# Mutating a nanobody against a ClbS/DfsB family protein

The target was a ClbS/DfsB family four-helix bundle protein from the Terrabacteria group.

Target sequence: MSSVKDTFDSLRMEFNLWQGLLVNCKDKPDNCSQDDNWTLKDVLAHLTSWQEVTLARLVAARLKEEPEYPAWFPGVDPETDEETNKVNAAIYKIYKDQSLSNVKNEWEQRFSEILLVCSLISEDEFSEPGKYQWLNGYPLVAVIEGTLGHHREHRDLITGKKNPSQ

Starting nanobody, numbered sequentially along the chain: EVQLVESGGGLVQPGGSLRLSCVGSGRLTIAYTLGWYRQAPGQEPEFLARIGTGGSTDYADSVKGRFTISRDLAKSTVYLQMDYLKPEDTAVYYCNAFRFQSGRDAWGQGTQVTVSS

This is the structural model for those sequences.
Amino acid sequence: MSSVKDTFDSLRMEFNLWQGLLVNCKDKPDNCSQDDNWTLKDVLAHLTSWQEVTLARLVAARLKEEPEYPAWFPGVDPETDEETNKVNAAIYKIYKDQSLSNVKNEWEQRFSEILLVCSLISEDEFSEPGKYQWLNGYPLVAVIEGTLGHHREHRDLITGKKNPSQ
Amino acid sequence: EVQLVESGGGLVQPGGSLRLSCVGSGRLTIAYTLGWYRQAPGQEPEFLARIGTGGSTDYADSVKGRFTISRDLAKSTVYLQMDYLKPEDTAVYYCNAFRFQSGRDAWGQGTQVTVSS
């Protein structure tokens, strides 16, 4: 039996872990770049842009409507490196002139909103496969699993270069 | 890059059990939803089970109670325990990694399961 509650607990923990990471990066944000190509701001802009898609999906589920996606999103998740690069370039253009502080605040607000909207949808509605046509047979919880996994991946890339154990 | 390798298929008698394994590259078990599908000759692929990054599980009605998905995060491995096997379970079984957002589907090469007396 799946546990949607365990997924929500993991998502809240991921939020706390990211908040802790950002506090530790406060004085020297360049030390928290993911790699030579991705600054901390770039990572947060990337993550908060995808939070918009998650929110669109959650709101659509709650309202029993189709998602209203942000303009940068092509309507389907990218499946090739070329598609991914185009999405990343579009996101970079949106955020290139914004401060790290503004991007961080937007990321935090959207994460909090995701958690709030999740609390308004029943666990049964999250677990039912095939309920939402626009999710290709996946249950709604898969949308949250995507947000969780995406945040874990980038946090691991930022922190893993300092602590290679395990 | 996400790469997946299945193992554990084979020939088994009706009523028997098999455990399939799928080893993934990188840290796939923490970042991706992992699943199992099967395809018999001339049929469309059939979803069987999936386990999300947060541990939630989902099963097709056709295998509920007989198949169990699990994972070992330390080994980057997902498992499918198959009990009370029937001839209609004969198929190639595929492991899959999927994530909404910037992830793309990755599939293993498949492993043959044959249930025959």
């Amino acid at each position: 039996m799946s546990s949607v509650k365990d997924t929500f607990d993991s998502l809240r923990m991921e939020f706390n872990l990211w908040q802790g990471l950002l506090v530790n990066c406060k004085d020297k944000p360049d030390n928290c770049s993911q790699d030579d190509n991705w600054t901390l701001k770039d990572v947060l802009a990337h993550l908060t842009s995808w939070q918009e898609v998650t929110l669109a999906r959650l709101v659509a589920a709650r309202l029993k409507e189709e998602p209203e996606y942000p303009a940068w999103f092509p309507g389907v998740d990218p499946e090739t490196d070329e598609e991914t690069n185009k999405v990343n370039a579009a996101i970079y253009k949106i955020y290139k002139d914004q401060s790290l502080s503004n991007v961080k605040n937007e990321w935090e607000q959207r994460f909090s909103e995701i958690l709030l909207v999740c609390s308004l949808i029943s666990e049964d509605e999250f677990s039912e496969p095939g309920k939402y046509q626009w999710l290709n047979g996946y249950p709604l919880v898969a949308v949250i699993e995507g947000t969780l996994g995406h945040h874990r991946e980038h946090r691991d890339l930022i922190t893993g270069k300092k602590n290679p154990s395990q | 890059e996400v790469q997946l390798v299945e193992s554990g298929g084979g020939l088994v008698q009706p009523g028997g059990s098999l455990r399939l394994s799928c080893v993934g590259s990188g840290r796939l078990t923490i970042a991706y939803t992992l699943g199992w599908y099967r395809q018999a000759p001339g049929q469309e692929p059939e979803f069987l089970a999936r386990i999300g990054t947060g541990g939630s599980t989902d099963y097709a009605d056709s295998v509920k109670g007989r198949f169990t998905i699990s994972r070992d995060l330390a080994k980057s491995t997902v498992y499918l325990q198959m009990d009370y096997l029937k001839p209609e379970d004969t198929a190639v079984y595929y492991c899959n990694a999927f994530r909404f957002q910037s992830g793309r589907d990755a599939w293993g090469q498949g492993t043959q399961v044959t249930v025959s007396s």

All structures and outcomes here were computed, and none was confirmed by experiment.

## Step 1: G52F, F100L and Q101K

In the binder's CDR3, F100 rested against target R57, L135, Y138, A142 and V143. Its neighbour Q101 lay against target W50 and G146 and hydrogen-bonded to T54, T147, H150 and D77. Binder G52, in CDR2, grazed target E145.

With G52F, F100L and Q101K, the binder ended up with far worse predicted binding. It could no longer be placed reliably on the target. Lysine may have suited the glutamine's hydrogen-bond partners poorly, though either other mutation could have been responsible.

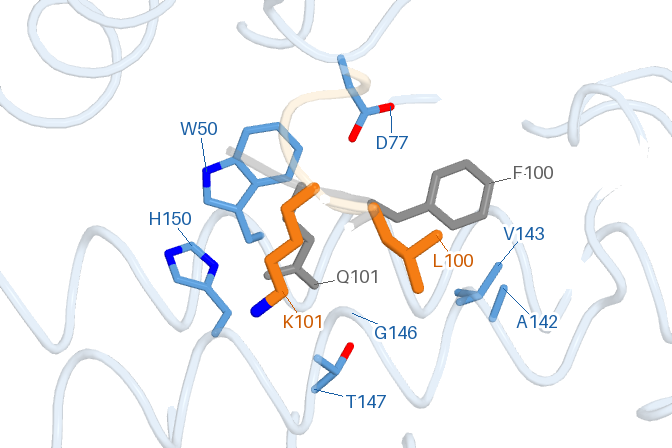
Q101K and F100L overlaid on the earlier pose near target W50, D77, A142 and H150, with old side chains gray, new ones orange and target residues blue. Here and below, any dashes link polar atoms that lie close in one sampled model; the description keeps to bonds found in a majority of the models.

## Step 2: G52S and G55A

This step examined G52S and G55A in CDR2. Binder G52 only brushed target E145, and G55 had no lasting contact.

Predicted binding was greatly diminished, and no dependable pose emerged. The old contacts did not explain this. Glycine permits tight turns and close packing, so an added side chain may have disturbed the loop.

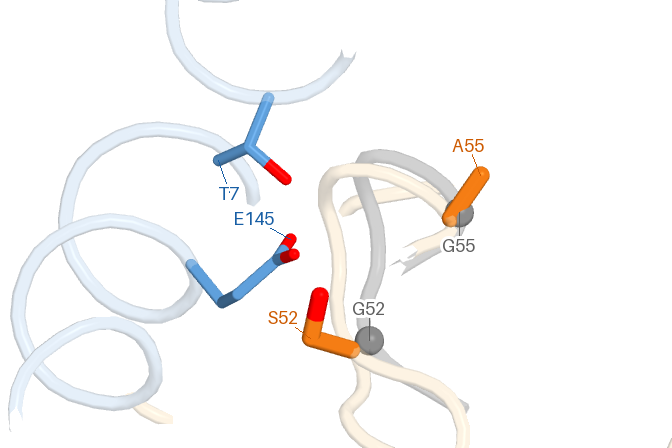
G52S and G55A overlaid on the earlier pose, with target T7 and E145.

## Step 3: Y32E, R50N and T57S

Binder R50, in CDR2, leaned on target Y138. The binder's Y32 (CDR1) and T57 (CDR2) made only glancing contact with target E153 and S3, respectively.

Following Y32E, R50N and T57S, the target was predicted to be bound far worse than by the starting design. The binder's placement became uncertain. Asparagine may have been too short to reach target Y138, or the new glutamate may have been repelled by target E153.

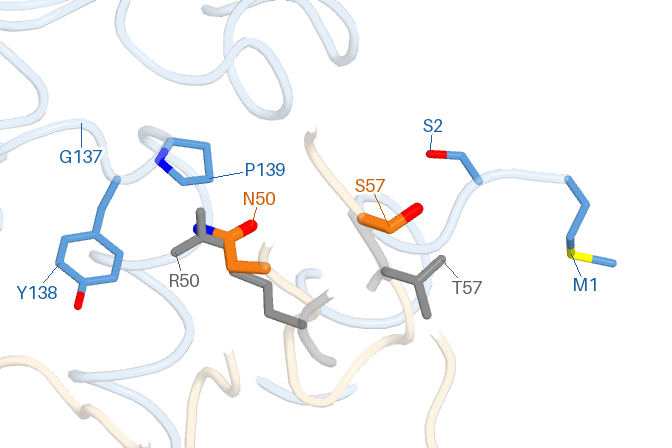
R50N and T57S, with target M1, S2, Y138 and P139.

## Step 4: R99T, S102R and R104Y

In CDR3, binder R99 lay along target G146, G149 and H150 and formed a salt bridge with E153. Binder R104 touched target E79 and paired with D81, while binder S102 skimmed target H150.

With R99T, S102R and R104Y, the nanobody ended up binding worse in the prediction. Its new R102 took over the bridge to target E153, but its T99 kept little contact, and its Y104 met target E79 without pairing with D81. Moving an arginine apparently did not make up for these losses.

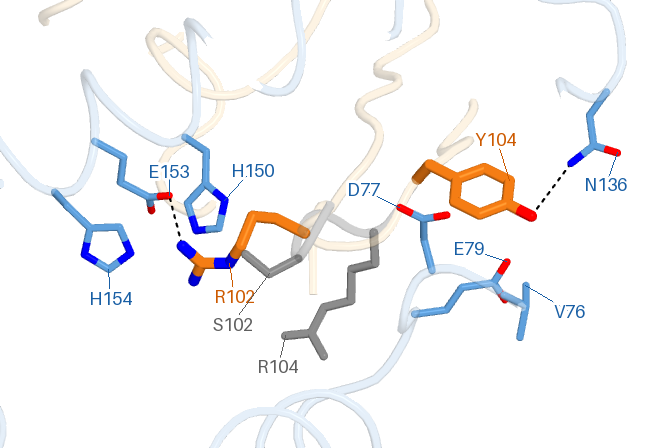
R104Y and S102R, with target E79, H150 and E153.

## Step 5: T53V, Q101E and G103I

Next came T53V in CDR2, with Q101E and G103I in CDR3. Binder T53 hydrogen-bonded to target E145 and, through its backbone, to R152. Binder Q101 sat among target W50, T54, T147 and H150, and binder G103 just reached target P78.

Predicted binding was enhanced, and this variant became the working design. Binder V53 gave up the bonds to target E145, kept the backbone bond, and settled against target E145, L148, G149 and R152. Binder E101 retained the glutamine's contacts and added a hydrogen bond to the backbone of target T147, while binder I103 still made little contact.

Valine suits a nonpolar patch of helix, and a carboxylate readily accepts hydrogen bonds. Either could have produced the gain.

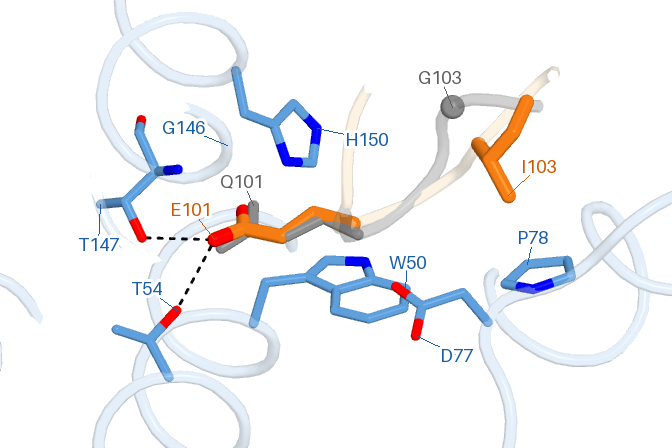
Q101E and G103I, with target W50, T54, P78, T147 and H150.

## Step 6: R27F, S102A and R104I

Binder R27, in CDR1, formed a salt bridge with target D156 and touched L157. The binder's S102 and R104 lightly brushed the target loop spanning D77 to E79.

After R27F, S102A and R104I, the target was expected to be bound far worse than by the working design. No convincing complex formed. Removing arginines that faced acidic patches may have weakened the electrostatic attraction.

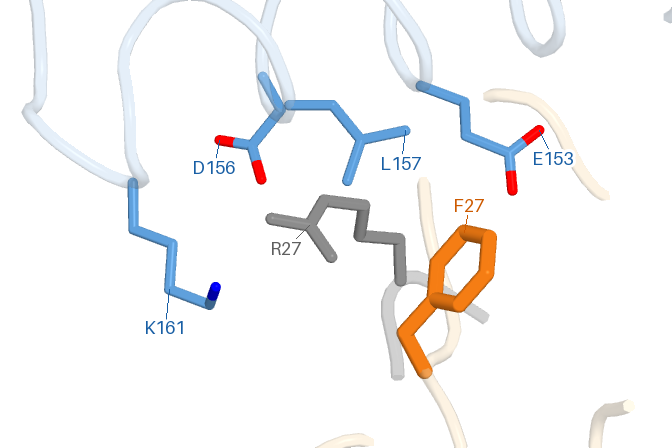
R27F overlaid on the earlier pose, with target D156 and L157.

## Step 7: F98M and E101R

Binder F98, in CDR3, rested on target Y138, and binder E101 hydrogen-bonded to target T54, T147 and H150.

As for F98M and E101R, they left the binder with far worse predicted binding and no reliable placement. Arginine is longer than glutamate, and its side chain donates hydrogen bonds instead of accepting them. Like step 1, this suggested that position 101 was a poor home for a positive charge, although neither step isolated the effect.

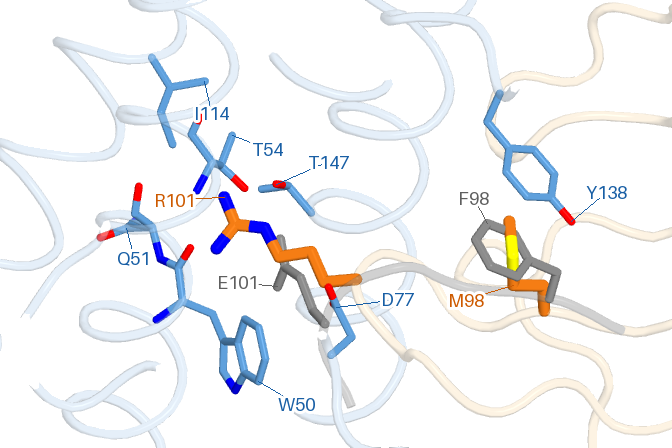
E101R and F98M overlaid on the earlier pose, with target W50, T54, Y138 and T147.

## Step 8: R27E and F98L

Here R27E and F98L were examined. Binder R27 had paired with target D156, and binder F98 had lain against target Y138.

Modelled binding was sharply diminished, and the pose was unresolved. Reversing the charge beside an aspartate plausibly turned attraction into repulsion, but the leucine could also have contributed.

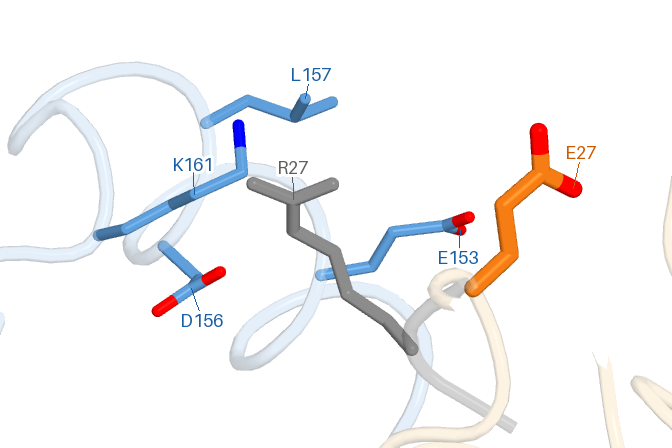
R27E overlaid on the earlier pose, with target E153, D156, L157 and K161.

## Step 9: G52T and F98P

Binder G52 sat at the fringe of target E145, while the ring of binder F98 met target Y138.

Following G52T and F98P, the target was predicted to be held far more weakly than by the working design. There was no trustworthy pose to inspect. Proline lacks a backbone NH and may have distorted the base of CDR3, while branched threonine may have crowded CDR2.

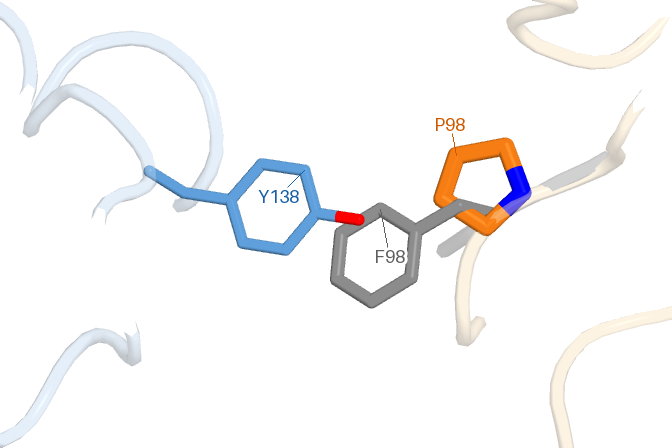
F98P overlaid on the earlier pose, with target Y138.

## Step 10: R50N, V53I and S56T

In CDR2, binder R50 contacted target Y138, and binder V53 fitted against target E145, L148, G149 and R152. Binder S56 touched target S3 and hydrogen-bonded to E145.

With R50N, V53I and S56T, the binder ended up far worse in computed binding. Its N50 had no stable partner, its I53 lost target G149 and R152, and its T56 lost the bond to target E145. This closely fitted surface may have had little room for extra bulk, though shortening the arginine could have mattered as much.

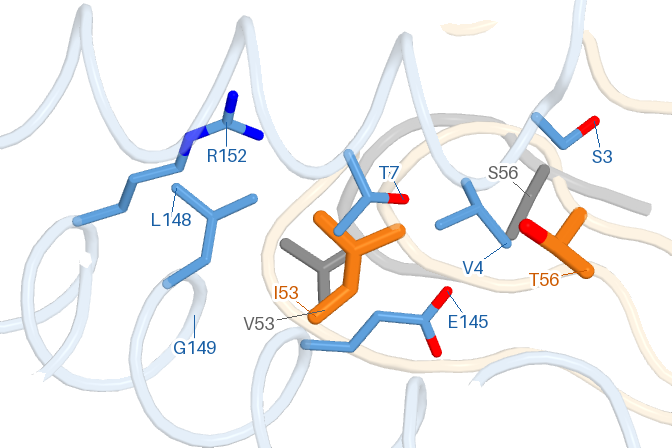
V53I and S56T, with target S3, E145, L148, G149 and R152.

## Step 11: G52A and S102P

This step tested G52A and S102P. Both old residues made only faint contact, binder G52 with target E145 and binder S102 with target D77 and P78.

Predicted binding improved, and both mutations joined the working design. Binder A52 had no persistent contact, and P102 merely grazed target P78 and T84, but the pose shifted. Binder T29 gained a hydrogen bond to target E153, binder R27 left target D156 and L157, and binder E1 approached the like-charged target D81.

Alanine and proline both restrict the backbone more than the residues they replaced, so the benefit may have come from loop shape.

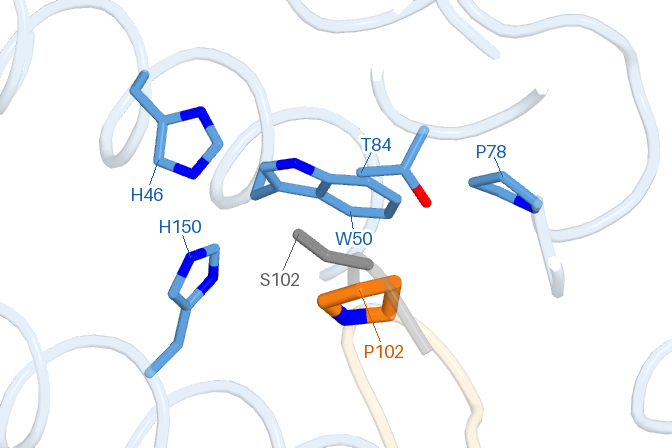
S102P, with target W50, P78, T84 and H150.

## Step 12: G54D and F98V

Binder G54, in CDR2, was just within reach of target S10, L148 and R152. Binder F98 still leaned on target Y138.

Following G54D and F98V, the target was predicted to be bound better than by the working design, and both were carried forward. Binder D54 and S56 now hydrogen-bonded to target S2, while binder V98 largely withdrew from target Y138. Binder V53 and E101 gained packing on target G149 and T147, respectively, as CDR3 lost packing on target V143 and E79.

The polar link to the target's N-terminus may have helped, or the smaller valine may have let CDR3 settle differently.

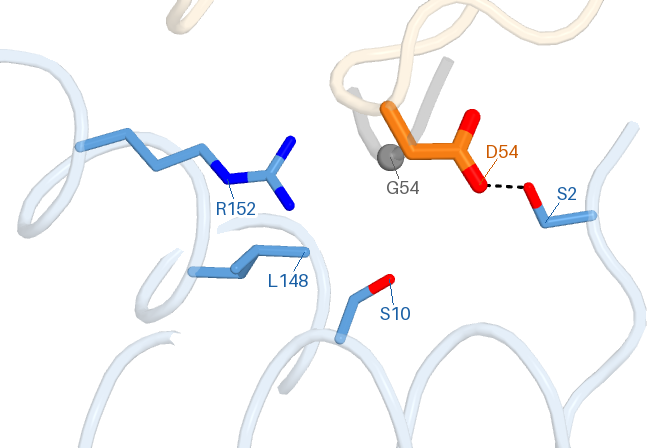
G54D, with target S2, S10, L148 and R152.

## Step 13: I30V and D105E

Binder I30, in CDR1, lay against target R152 and E153. Binder D105, in CDR3, hydrogen-bonded to target Y138.

With I30V and D105E, the nanobody was predicted to bind about as well as before, and the working design stayed unchanged. Both new residues kept the old contacts, and binder I103 picked up target Y138. These conservative swaps apparently preserved the chemistry that mattered.

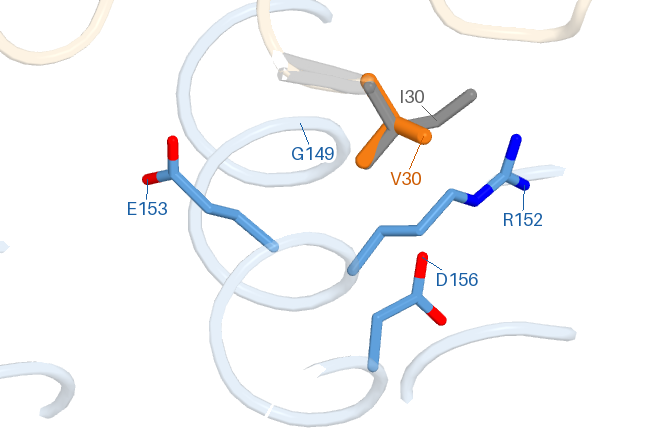
I30V, with target G149, R152, E153 and D156.

## Step 14: A31S and P102K

Here A31S and P102K were examined. Binder A31, in CDR1, nestled against target G149 and E153, and binder P102 by now rested on target W50, D77 and P78.

Expected binding was greatly diminished, with no clear docking position. Despite the acidic target residues nearby, lysine may have cost the loop its shape. Serine also brought a hydroxyl into a spot that may have been too tight for it.

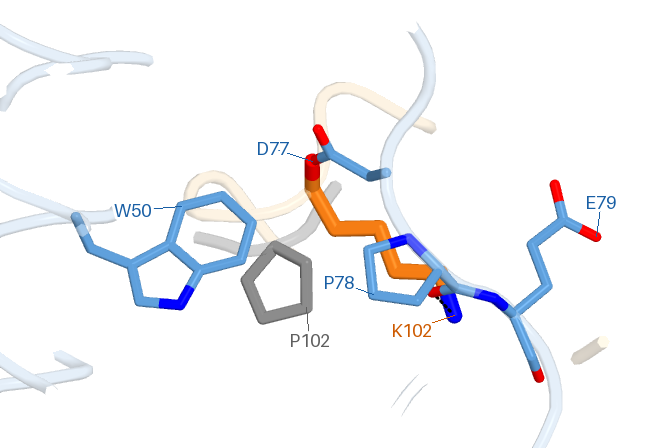
P102K, with target W50, D77, P78 and E79.

## Step 15: D54W, V98M and E101L

Binder D54 hydrogen-bonded to target S2, and binder E101 to target T54 and H150. Binder V98 scarcely met target Y138.

After D54W, V98M and E101L, the target was predicted to be bound far worse than by the working design. Binder W54 lay on target T7, E145 and L148, binder M98 reached target Y138, and binder R104 gained a salt bridge with target D81. Binder L101 still sat against target W50, G146 and H150, but the hydrogen bonds of both replaced acids were gone. The added contacts apparently could not substitute for well-matched polar ones.

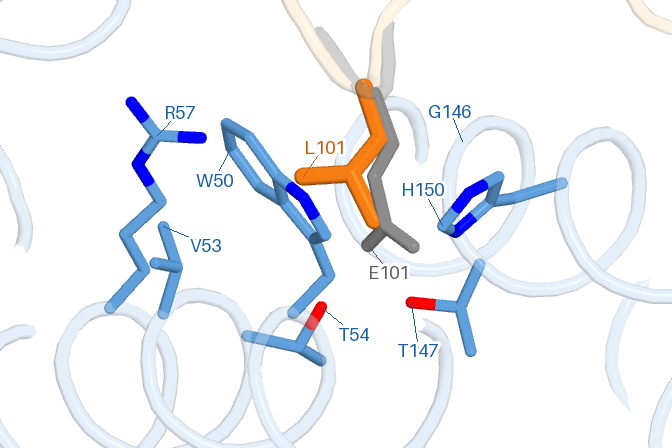
E101L, with target W50, T54, G146, T147 and H150.

## Step 16: R27L, T33N and P102L

In CDR1, binder R27 no longer had a regular partner, and binder T33 only skimmed target E145. Binder P102 sat against target W50, D77 and P78.

With R27L, T33N and P102L, the binder ended up with far worse predicted binding and no credible pose. Losing the proline's rigidity was again a plausible cause, but the CDR1 mutations could not be ruled out.

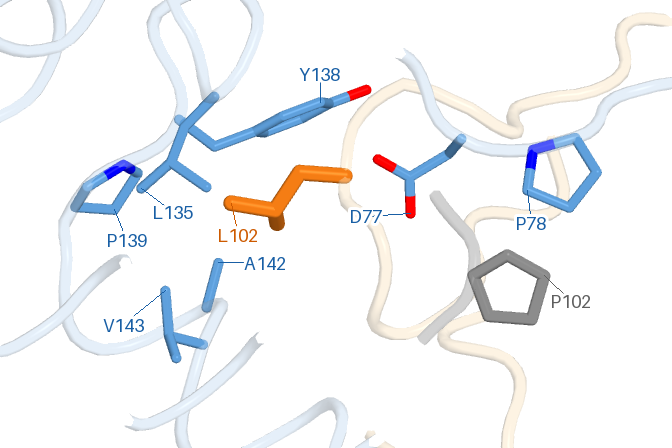
P102L overlaid on the earlier pose, with target D77, P78, L135 and Y138.

## The final design

The best design came from step 12 and carried G52A, T53V, G54D, F98V, Q101E, S102P and G103I. It was predicted to bind far better than the starting nanobody, with a confidently modelled interface.

Final sequence: EVQLVESGGGLVQPGGSLRLSCVGSGRLTIAYTLGWYRQAPGQEPEFLARIAVDGSTDYADSVKGRFTISRDLAKSTVYLQMDYLKPEDTAVYYCNAVRFEPIRDAWGQGTQVTVSS

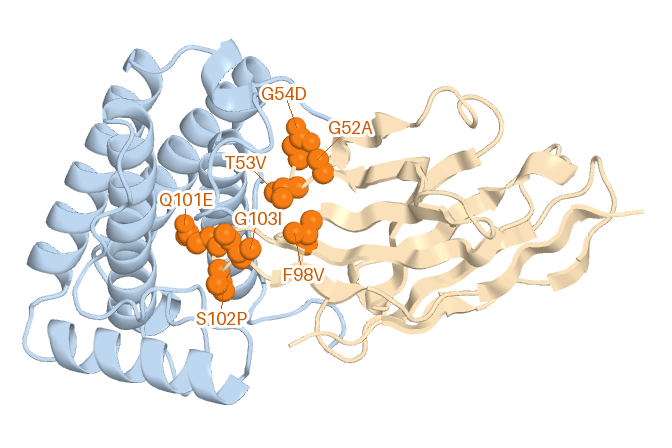
The final complex, with the target pale blue, the binder pale orange and side chains that differ from the start as orange spheres.

## What this target wanted from a binder

The predictions favored a CDR3 built around a hydrogen-bond acceptor at 101, where glutamate lay against target W50 and bonded to T54 and H150. Beside it, the binder's aromatic F100 covered target Y138 and A142, its rigid P102 met target W50, D77 and P78, and its nonpolar I103 reached target L135. Polar residues completed the loop: binder R99 paired with target E153, binder R104 bonded to target P78 and T84, and binder D105 to target Y138.

Along the target helix from L148 to E153, the favored binder side chains were modest in size: hydrogen-bonding T29, isoleucine or valine at 30, A31 and V53. The binder's small polar D54 and S56 engaged target S2. Alanine at 52 and valine at 98 accompanied gains despite little contact, whereas every other replacement tried there accompanied a loss.

The predictions disfavored variants with a positive or hydrophobic residue at 101, a replacement for P102, or a lost arginine at 27, 50, 99 or 104. Because every step combined mutations, each of these single-position preferences remained an inference.